# Designing a minibinder for a 4'-phosphopantetheinyl transferase superfamily protein

The target is a 4'-phosphopantetheinyl transferase superfamily protein from Corynebacterium sanguinis.

Target sequence: MFSPPSGHHGAQLGVLVGCDVVFVPEVARAHARFGSNYLRRVFHMDGADDEAAVTPESLAGRFAAIEAVGKLLDARSYDLSFRDIVVRPSATGRPEVHLSAGAEERFRSLGAQSLDVSISHDGHFAFAVAVAAVRWDQSSSAGAVQGGGV

Starting binder sequence: DDDEEAREKFREILDEILEKAETYPDDRLFISLAFKLLDLEDLMDGGVSEQVEELLEALFEFFEDGDFGFDDLLDKAREVRDQ

A model of the two together, with the target as the first chain:
């Protein structure tokens, strides 16, 4: 359990973290078995261009990032699902995270100010970490809950 | 018996997923189920359970059809468990 630093009134700063590790062959097999509908349902990839640009490693990295963000938001406790978190590459190649209105509301309720994700893979595994900067004010009594979820 | 061991693993997978679904309804549980069933299928030599096939077909519908959702798949998983 993580609490904001103790002290006087006023804004306190903190960090929320989520991370996940994904076995790349599992994602590859799911894609092979369930086809483009899997890509659409889990990754929000609706066009052929999207599908043509993906590799098993990149899909596993996106999945790990979605899971990491979900853990950071404690998505299970707040009725959020894969549809609420979208991870796409940016023009610079860095992952960008897009949240639904419900997920944004949850993000804001945590006092979160910014969200960033980093993805790496090596061998058969992809790893992602999600980090959010948070600020608590006097009107909020709760400290952030660290590392909830699986 | 090897077939008994495979059935026991299948029941453990299914019980875990169904228990979690009752606590935290979340589409991600069925992604996990898909991974676990595919791993189990790879290990089954000619002893492939019709229950495993039935769930994999339901997962296919879940991914293919927008009208077949979480509750439908959950009901199917319960039905298969009770067989």
């Amino acid at each position: 359990m993580f609490s904001p630093p103790s002290g006087h009134h006023g804004a306190q700063l903190g960090v929320l973290v989520g991370c996940d590790v994904v076995f790349v062959p599992e994602v590859a097999r799911a894609h092979a078995r369930f086809g483009s509908n899997y890509l659409r349902r889990v990754f929000h990839m609706d066009g052929a261009d999207d599908e043509a640009a993906v590799t098993p490693e990149s899909l596993a990295g996106r999945f790990a990032a979605i899971e990491a963000v979900g853990k950071l938001l404690d998505a299970r406790s707040y009725d959020l699902s894969f549809r609420d978190i979208v991870v796409r590459p940016s023009a610079t190649g860095r992952p960008e995270v897009h949240l639904s209105a419900g997920a944004e509301e949850r993000f804001r309720s945590l006092g979160a100010q910014s969200l960033d994700v980093s993805i790496s893979h090596d061998g058969h595994f992809a790893f992602a970490v999600a980090v959010a900067a948070v600020r608590w004010d006097q009107s909020s009594s709760a400290g952030a809950v660290q590392g909830g979820g699986v | 018996d090897d077939d008994e061991e495979a059935r026991e693993k299948f029941r453990e997978i299914l019980d875990e997923i169904l228990e979690k679904a009752e606590t935290y309804p979340d589409d991600r549980l069925f992604i996990s189920l898909a991974f676990k069933l595919l791993d189990l299928e790879d290990l089954m030599d000619g002893g492939v359970s019709e229950q495993v096939e039935e769930l994999l077909e339901a997962l296919f519908e879940f991914f293919e059809d927008g009208d077949f959702g979480f509750d439908d798949l959950l009901d199917k998983a319960r039905e298969v468990r009770d067989q």

All structures and binding outcomes here are computational predictions, not measurements.

## 1. S32H

How does S32H, in the binder's second helix, change predicted binding to the target?

It boosts predicted binding. The starting design has no reliable placement on the target, whereas the mutant docks with H32 against the target's F63. A histidine ring plausibly offers that aromatic side chain a surface that a small serine cannot. This mutant becomes the baseline, the best design so far, on which further mutations are made.

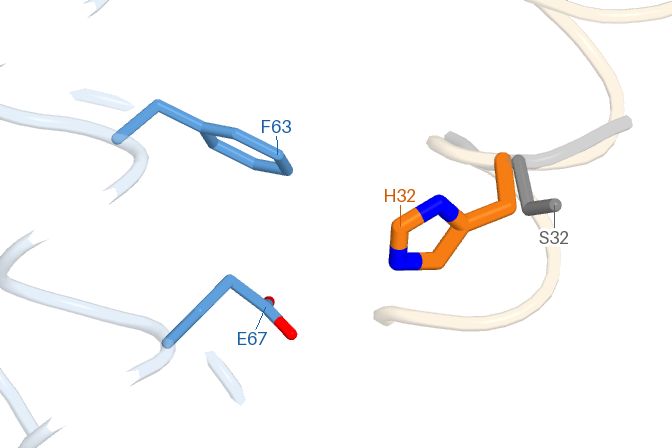
S32H near the target's F63 and E67, with the old side chain in gray, the new one in orange and target residues in blue. In every panel, a dashed line is a polar contact in that particular model; the text counts only contacts that most of the models share.

## 2. R28Q

After R28Q, is the binder predicted to attach to the target better than before?

No, it is predicted to attach less well. R28, in the second helix, forms a salt bridge with the target's E67 and lies against its F82. With glutamine, the binder no longer docks convincingly. The shorter, neutral side chain cannot make that salt bridge, which suggests that arginine's charge and reach help anchor the binder. R28 stays.

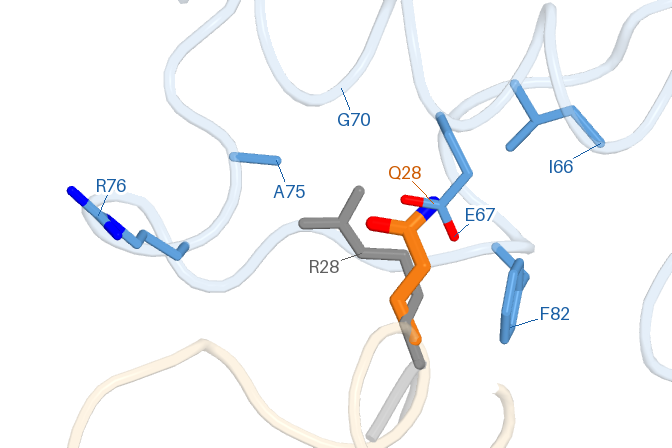
R28Q with the target's I66, E67, G70, A75, R76 and F82.

## 3. F63W

Is the F63W mutant predicted to be a stronger or weaker binder than the baseline?

Weaker, by prediction. The binder's own F63, in its third helix, nestles among the target's F34, N37, Y38 and R41 and makes a backbone hydrogen bond to the target's R40. Tryptophan leaves the complex without a dependable arrangement. Its double ring may be too bulky for a closely fitted site, and the mutation is dropped.

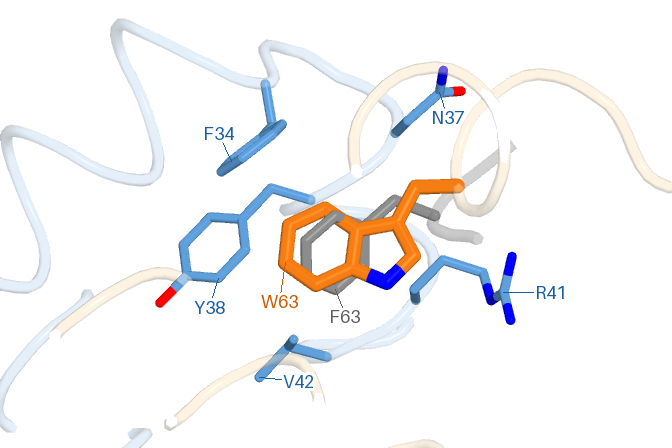
F63W with the target's F34, N37, Y38, R41 and V42.

## 4. F63Y

What is F63Y expected to do to the interaction with the target?

It loosens the predicted interaction. Phenylalanine's contacts with the target's F34, N37, Y38 and R41 again give way to an uncertain placement, although tyrosine adds only a hydroxyl group. Together with the tryptophan mutant, this suggests that the site tolerates little extra size or polarity. The binder keeps F63.

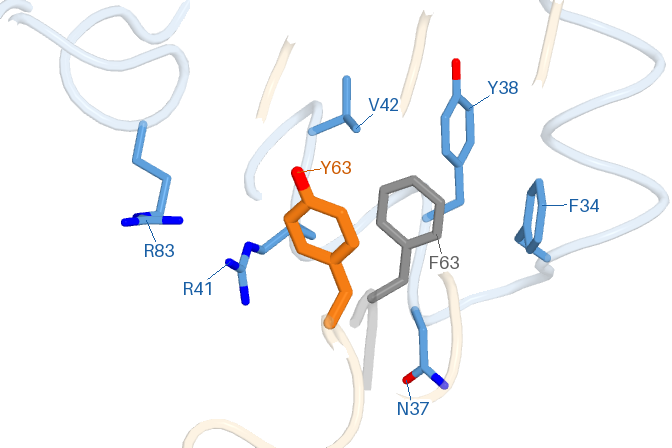
F63Y laid onto the baseline's pose, with the target's F34, N37, Y38, R41, V42 and R83.

## 5. F60D

How does F60D change computed binding?

It boosts computed binding. F60, in the third helix, rests on the target's F34. Aspartate keeps that contact and adds a salt bridge to the target's R33, while the binder's D65 loses its salt bridge to the target's R41. A polar side chain may suit this spot beside an arginine better than a greasy ring, though the new salt bridge need not be the cause. F60D joins the baseline.

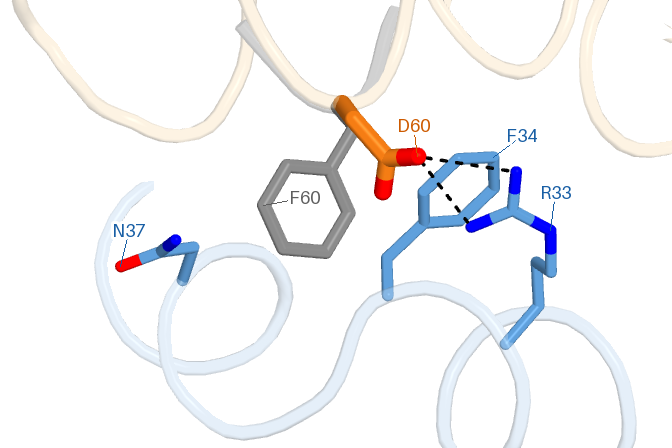
F60D with the target's R33, F34 and N37.

## 6. I31W

Does I31W make the modelled binder attach better than before?

No, the modelled binder attaches less well. Isoleucine and tryptophan at this second-helix position both touch the target's hydrophobic V42, F63 and F82. With tryptophan, however, the neighboring binder residue H32 comes away from the target's F63. The larger ring probably crowds the patch and disturbs the fit around it, so I31 is retained.

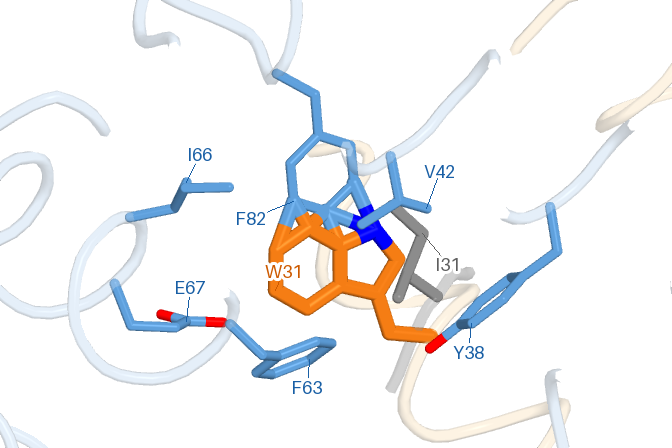
I31W with the target's Y38, V42, F63, I66, E67 and F82.

## 7. L59A/D65V

Should L59A/D65V be a stronger or weaker binder than the baseline, going by the predictions?

It is predicted to be weaker. In the third helix, A59 still meets the target's F34, as leucine does, but with less hydrophobic surface to offer. In the following loop, D65 grazes the target's R41, while valine holds no lasting contact.

Elsewhere, the binder's D60 leaves the target's F34, and its D39 moves away from the like-charged target residue E26. The binder's E41 gains a salt bridge to the target's R33, and its E64 a backbone hydrogen bond to the target's R40. Thinner packing on F34 could explain the decline, but this mutant cannot separate the two mutations. Neither is kept.

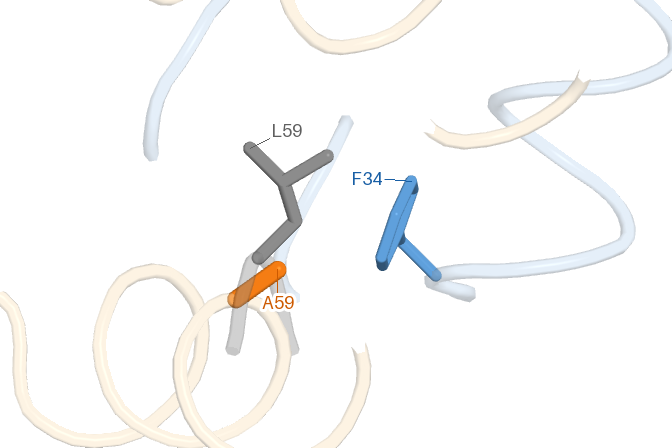
L59A with the target's F34.

## 8. L38I

What does L38I do to the predicted interaction?

It loosens the predicted interaction. L38, in the second helix, packs against the target's R29, A30 and R33, with a backbone hydrogen bond to R29. Isoleucine retains only the R33 contact, and the binder's F35 loses touch with the target's V27. Isoleucine is as hydrophobic as leucine but branches closer to the backbone, so shape seems to matter here. L38 stays.

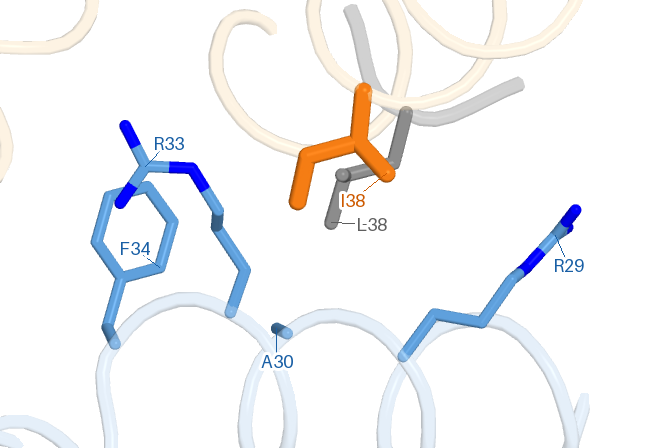
L38I with the target's R29, A30, R33 and F34.

## 9. L38D

How is L38D expected to change binding to the target?

It erodes predicted binding. Aspartate trades leucine's packing and backbone hydrogen bond for a salt bridge to the target's R29. The binder's D39 loses its own bridge to R29, along with its unfavorable closeness to the target's E26. The binder's F35 leaves the target's A30, while its L37 comes into contact with the target's R29, R33 and F34.

The salt bridge thus appears to be merely relocated, at the cost of leucine's close fit. The baseline is unchanged.

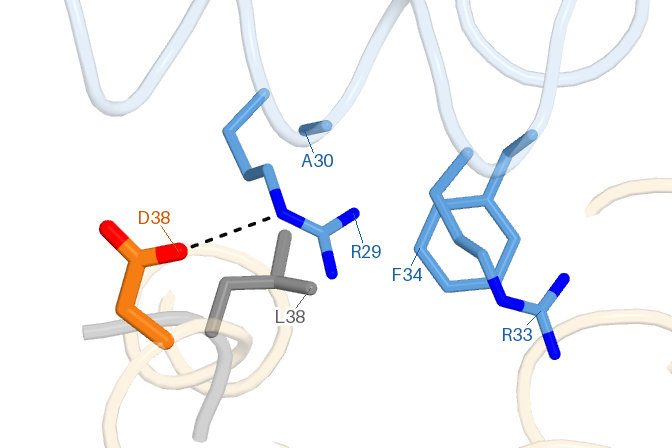
L38D with the target's R29, A30, R33 and F34.

## 10. F35H

After F35H, is the binder expected to attach better than before?

Yes, it is predicted to attach better. F35, in the second helix, lies against the target's E26, V27, A30 and F63. Histidine keeps the packing on E26 and F63 and adds hydrogen bonds to the target's E26 and Y38. A ring that can both pack and hydrogen-bond seems to suit this partly polar site, despite losing V27 and A30 and despite the binder's L38 giving up its backbone hydrogen bond to the target's R29. F35H is carried forward.

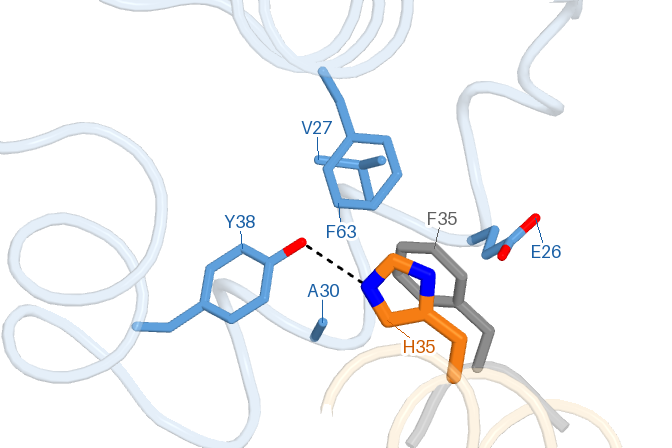
F35H with the target's E26, V27, A30, Y38 and F63.

## 11. E64A

Is the E64A mutant computed to bind more strongly or more weakly than the baseline?

Neither, as it is predicted to be about on par. E64, in the third helix, only brushes the target's N37, and alanine does the same. The glutamate side chain apparently contributes little to the interface. With no gain, the mutation is not adopted.

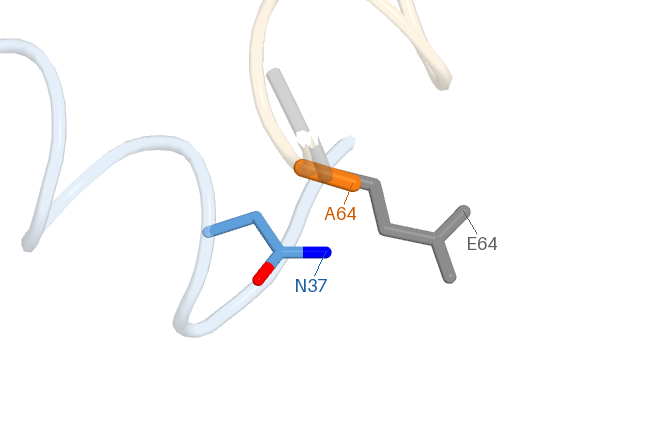
E64A with the target's N37.

## 12. D60K

What does D60K do to the modelled interaction?

Nothing notable, and the predicted interaction holds. Lysine keeps aspartate's contact with the target's F34 but loses the salt bridge to its R33. The binder's E41 now pairs with R33, and its L56 packs against that arginine, which may compensate. A negative charge at position 60 therefore looks dispensable, although D60 remains in the baseline.

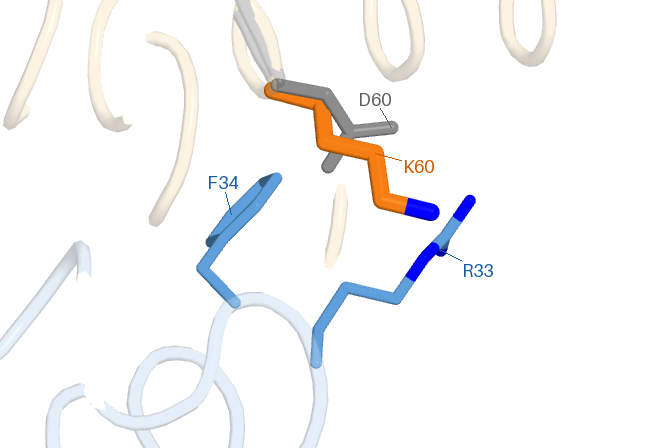
D60K with the target's R33 and F34.

## 13. I31V

Briefly, how does I31V change predicted binding?

It leaves predicted binding as is. Valine is slightly smaller than isoleucine yet reaches the same target residues, V42, F63 and F82. Taken with I31W, this suggests that the patch accepts a compact, branched hydrophobic side chain more readily than a bulky ring. The baseline keeps I31.

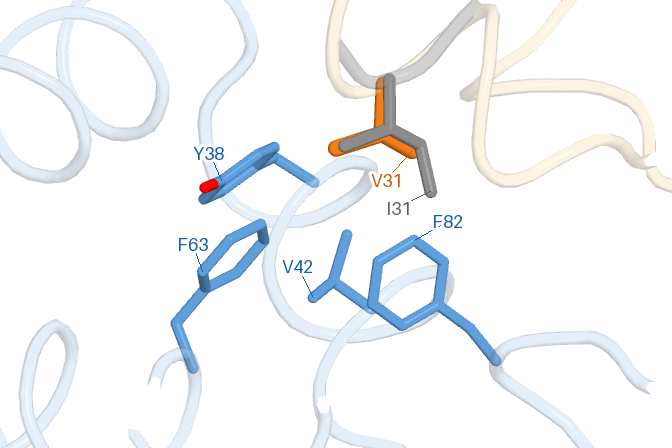
I31V with the target's Y38, V42, F63 and F82.

## 14. E57Y

With E57Y, does the binder attach better in the prediction?

No, its predicted attachment is about as before. Glutamate and tyrosine at this third-helix position both merely skim the target's R33. The binder's D65 gains salt bridges to the target's R41 and R83, and the contacts do not explain why these bring no benefit. E57 stays.

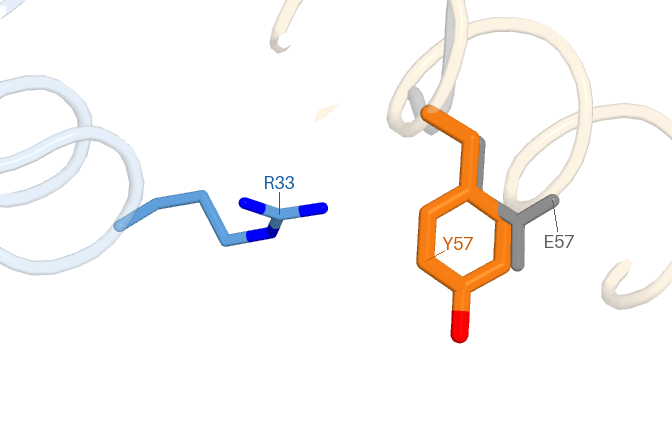
E57Y with the target's R33.

## 15. E53Q

Is the E53Q mutant expected to be a stronger or weaker binder than the baseline?

Neither, with predicted binding roughly level. E53, in the third helix, makes marginal contact with the target's R33, and glutamine makes no persistent contact at all. The charge probably lies too far toward the edge to matter much in this baseline. The mutation is set aside.

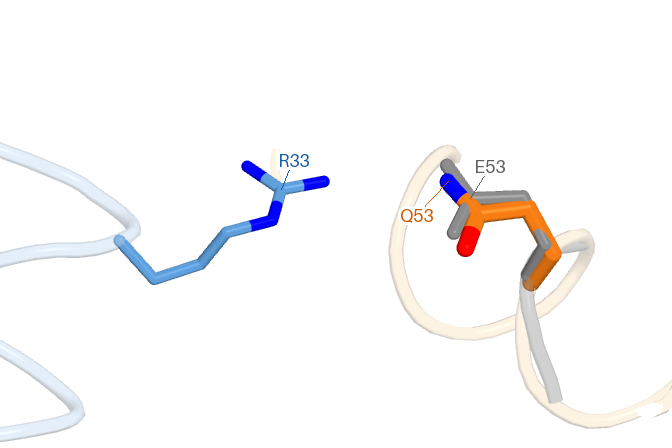
E53Q with the target's R33.

## 16. P25A/D26N

What is P25A/D26N predicted to do to the interaction?

Nothing notable, as the modelled interaction holds. Both positions lie in the loop before the second helix. P25 grazes the target's D79, while alanine has no stable partner. D26 lightly touches the target's R76 and L80, whereas asparagine rests on its S81. These small exchanges may simply balance out, and neither mutation is kept.

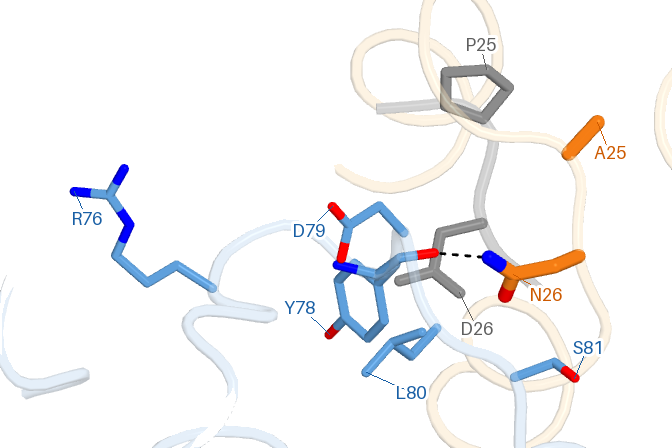
P25A/D26N with the target's R76, Y78, D79, L80 and S81.

## 17. D65T

How does D65T change computed binding to the target?

It leaves computed binding as is. Threonine gives up this loop aspartate's faint contact with the target's R41 and finds no replacement. That tolerance hints that L59A is the costlier half of L59A/D65V, though threonine is not valine and the baseline has since changed. D65 stays.

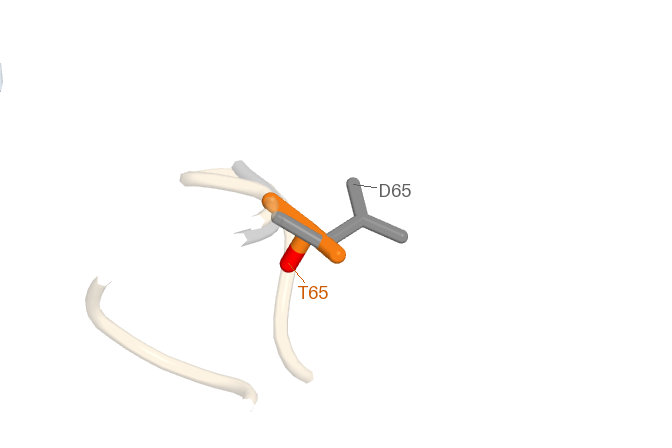
D65T, with no target residue close enough to be drawn.

## 18. D26S/F62W

After D26S/F62W, is the binder predicted to attach better than before?

Yes, it is predicted to attach better. Where D26 only brushes the target's R76 and L80, serine packs against the target's Y78 and hydrogen-bonds to the backbone of L80. In the third helix, W62 preserves phenylalanine's packing and backbone hydrogen bond with the target's R41. The binder's Y24 also gains contact with the target's Y78, and its D65 forms a salt bridge to R41.

A small serine may let the two loops approach closely, and tryptophan may give the arginine a broader face to lie on. Neither mutation is tested alone, so the credit stays with the pair, and both enter the baseline.

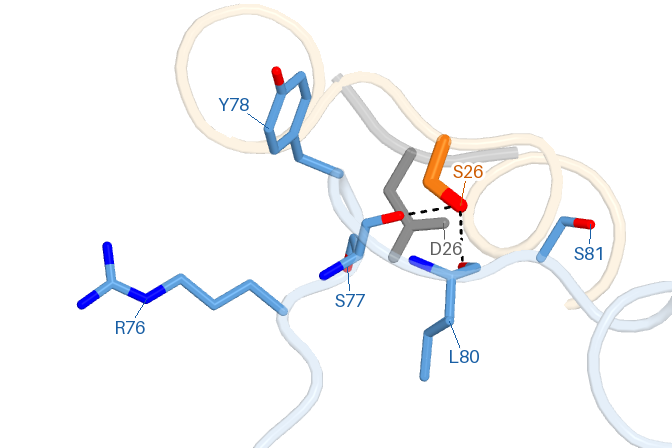
D26S with the target's R76, S77, Y78, L80 and S81.

## 19. D42E

Is the D42E mutant a stronger or weaker binder than the baseline in the prediction?

Neither, since it is predicted to bind about equally well. D42, in the second helix, both packs against the target's R29 and forms a salt bridge with it. The longer glutamate keeps only the packing. The bridge may be expendable because the binder's D39 also pairs with R29. D42 is retained.

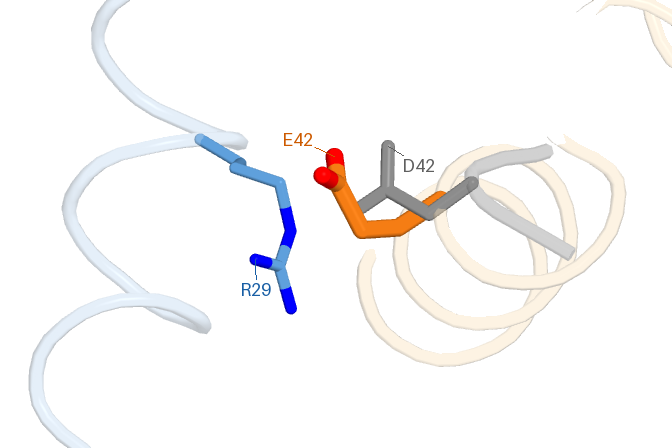
D42E with the target's R29.

## The best design

The best design is mutant 18, which carries D26S/S32H/F35H/F60D/F62W. It is predicted to bind far better than the starting design, with a confidently modelled interface.

Final binder sequence: DDDEEAREKFREILDEILEKAETYPSDRLFIHLAHKLLDLEDLMDGGVSEQVEELLEALDEWFEDGDFGFDDLLDKAREVRDQ

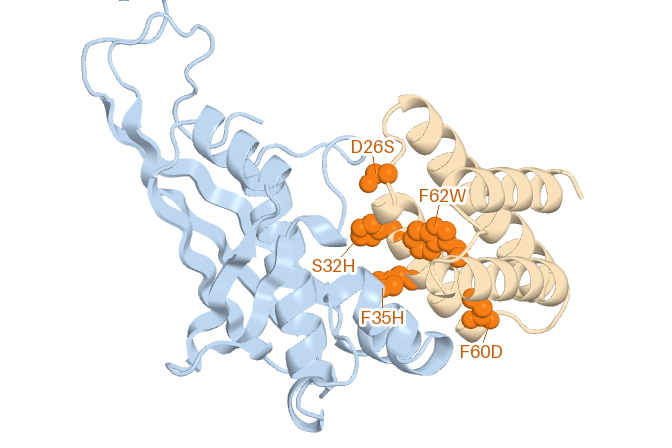
The whole final complex, with the target in pale blue, the binder in pale orange and the side chains that differ from the start as orange spheres.

## What this target wants from a binder

The predictions favor a closely fitted core on the binder's second and third helices. Position 63 calls for phenylalanine among the target's F34, N37, Y38 and R41. Position 31 suits isoleucine or valine against the target's V42, F63 and F82, and position 38 suits leucine against its R29, A30 and R33. Leucine at 59, on the target's F34, is worth keeping on less direct evidence.

Around that core, the predictions favor arginine at 28 to pair with the target's E67, histidine at 32 against the target's F63, and histidine at 35 to hydrogen-bond with the target's E26 and Y38. Serine at 26 and tryptophan at 62 are favored together, meeting the target's Y78 and L80 and its R41, respectively.

Acidic binder residues face the target's R29, R33 and R41, but several of these pairings appear replaceable. Position 60 does better with aspartate than with phenylalanine and accepts lysine about equally well, while binder positions 42, 53, 57, 64 and 65 each tolerate the single mutation tried.

The predictions argue against enlarging the binder's I31 or F63, removing the charge of its R28, or exchanging its L38 for a different shape or a charge, even when that exchange creates a salt bridge.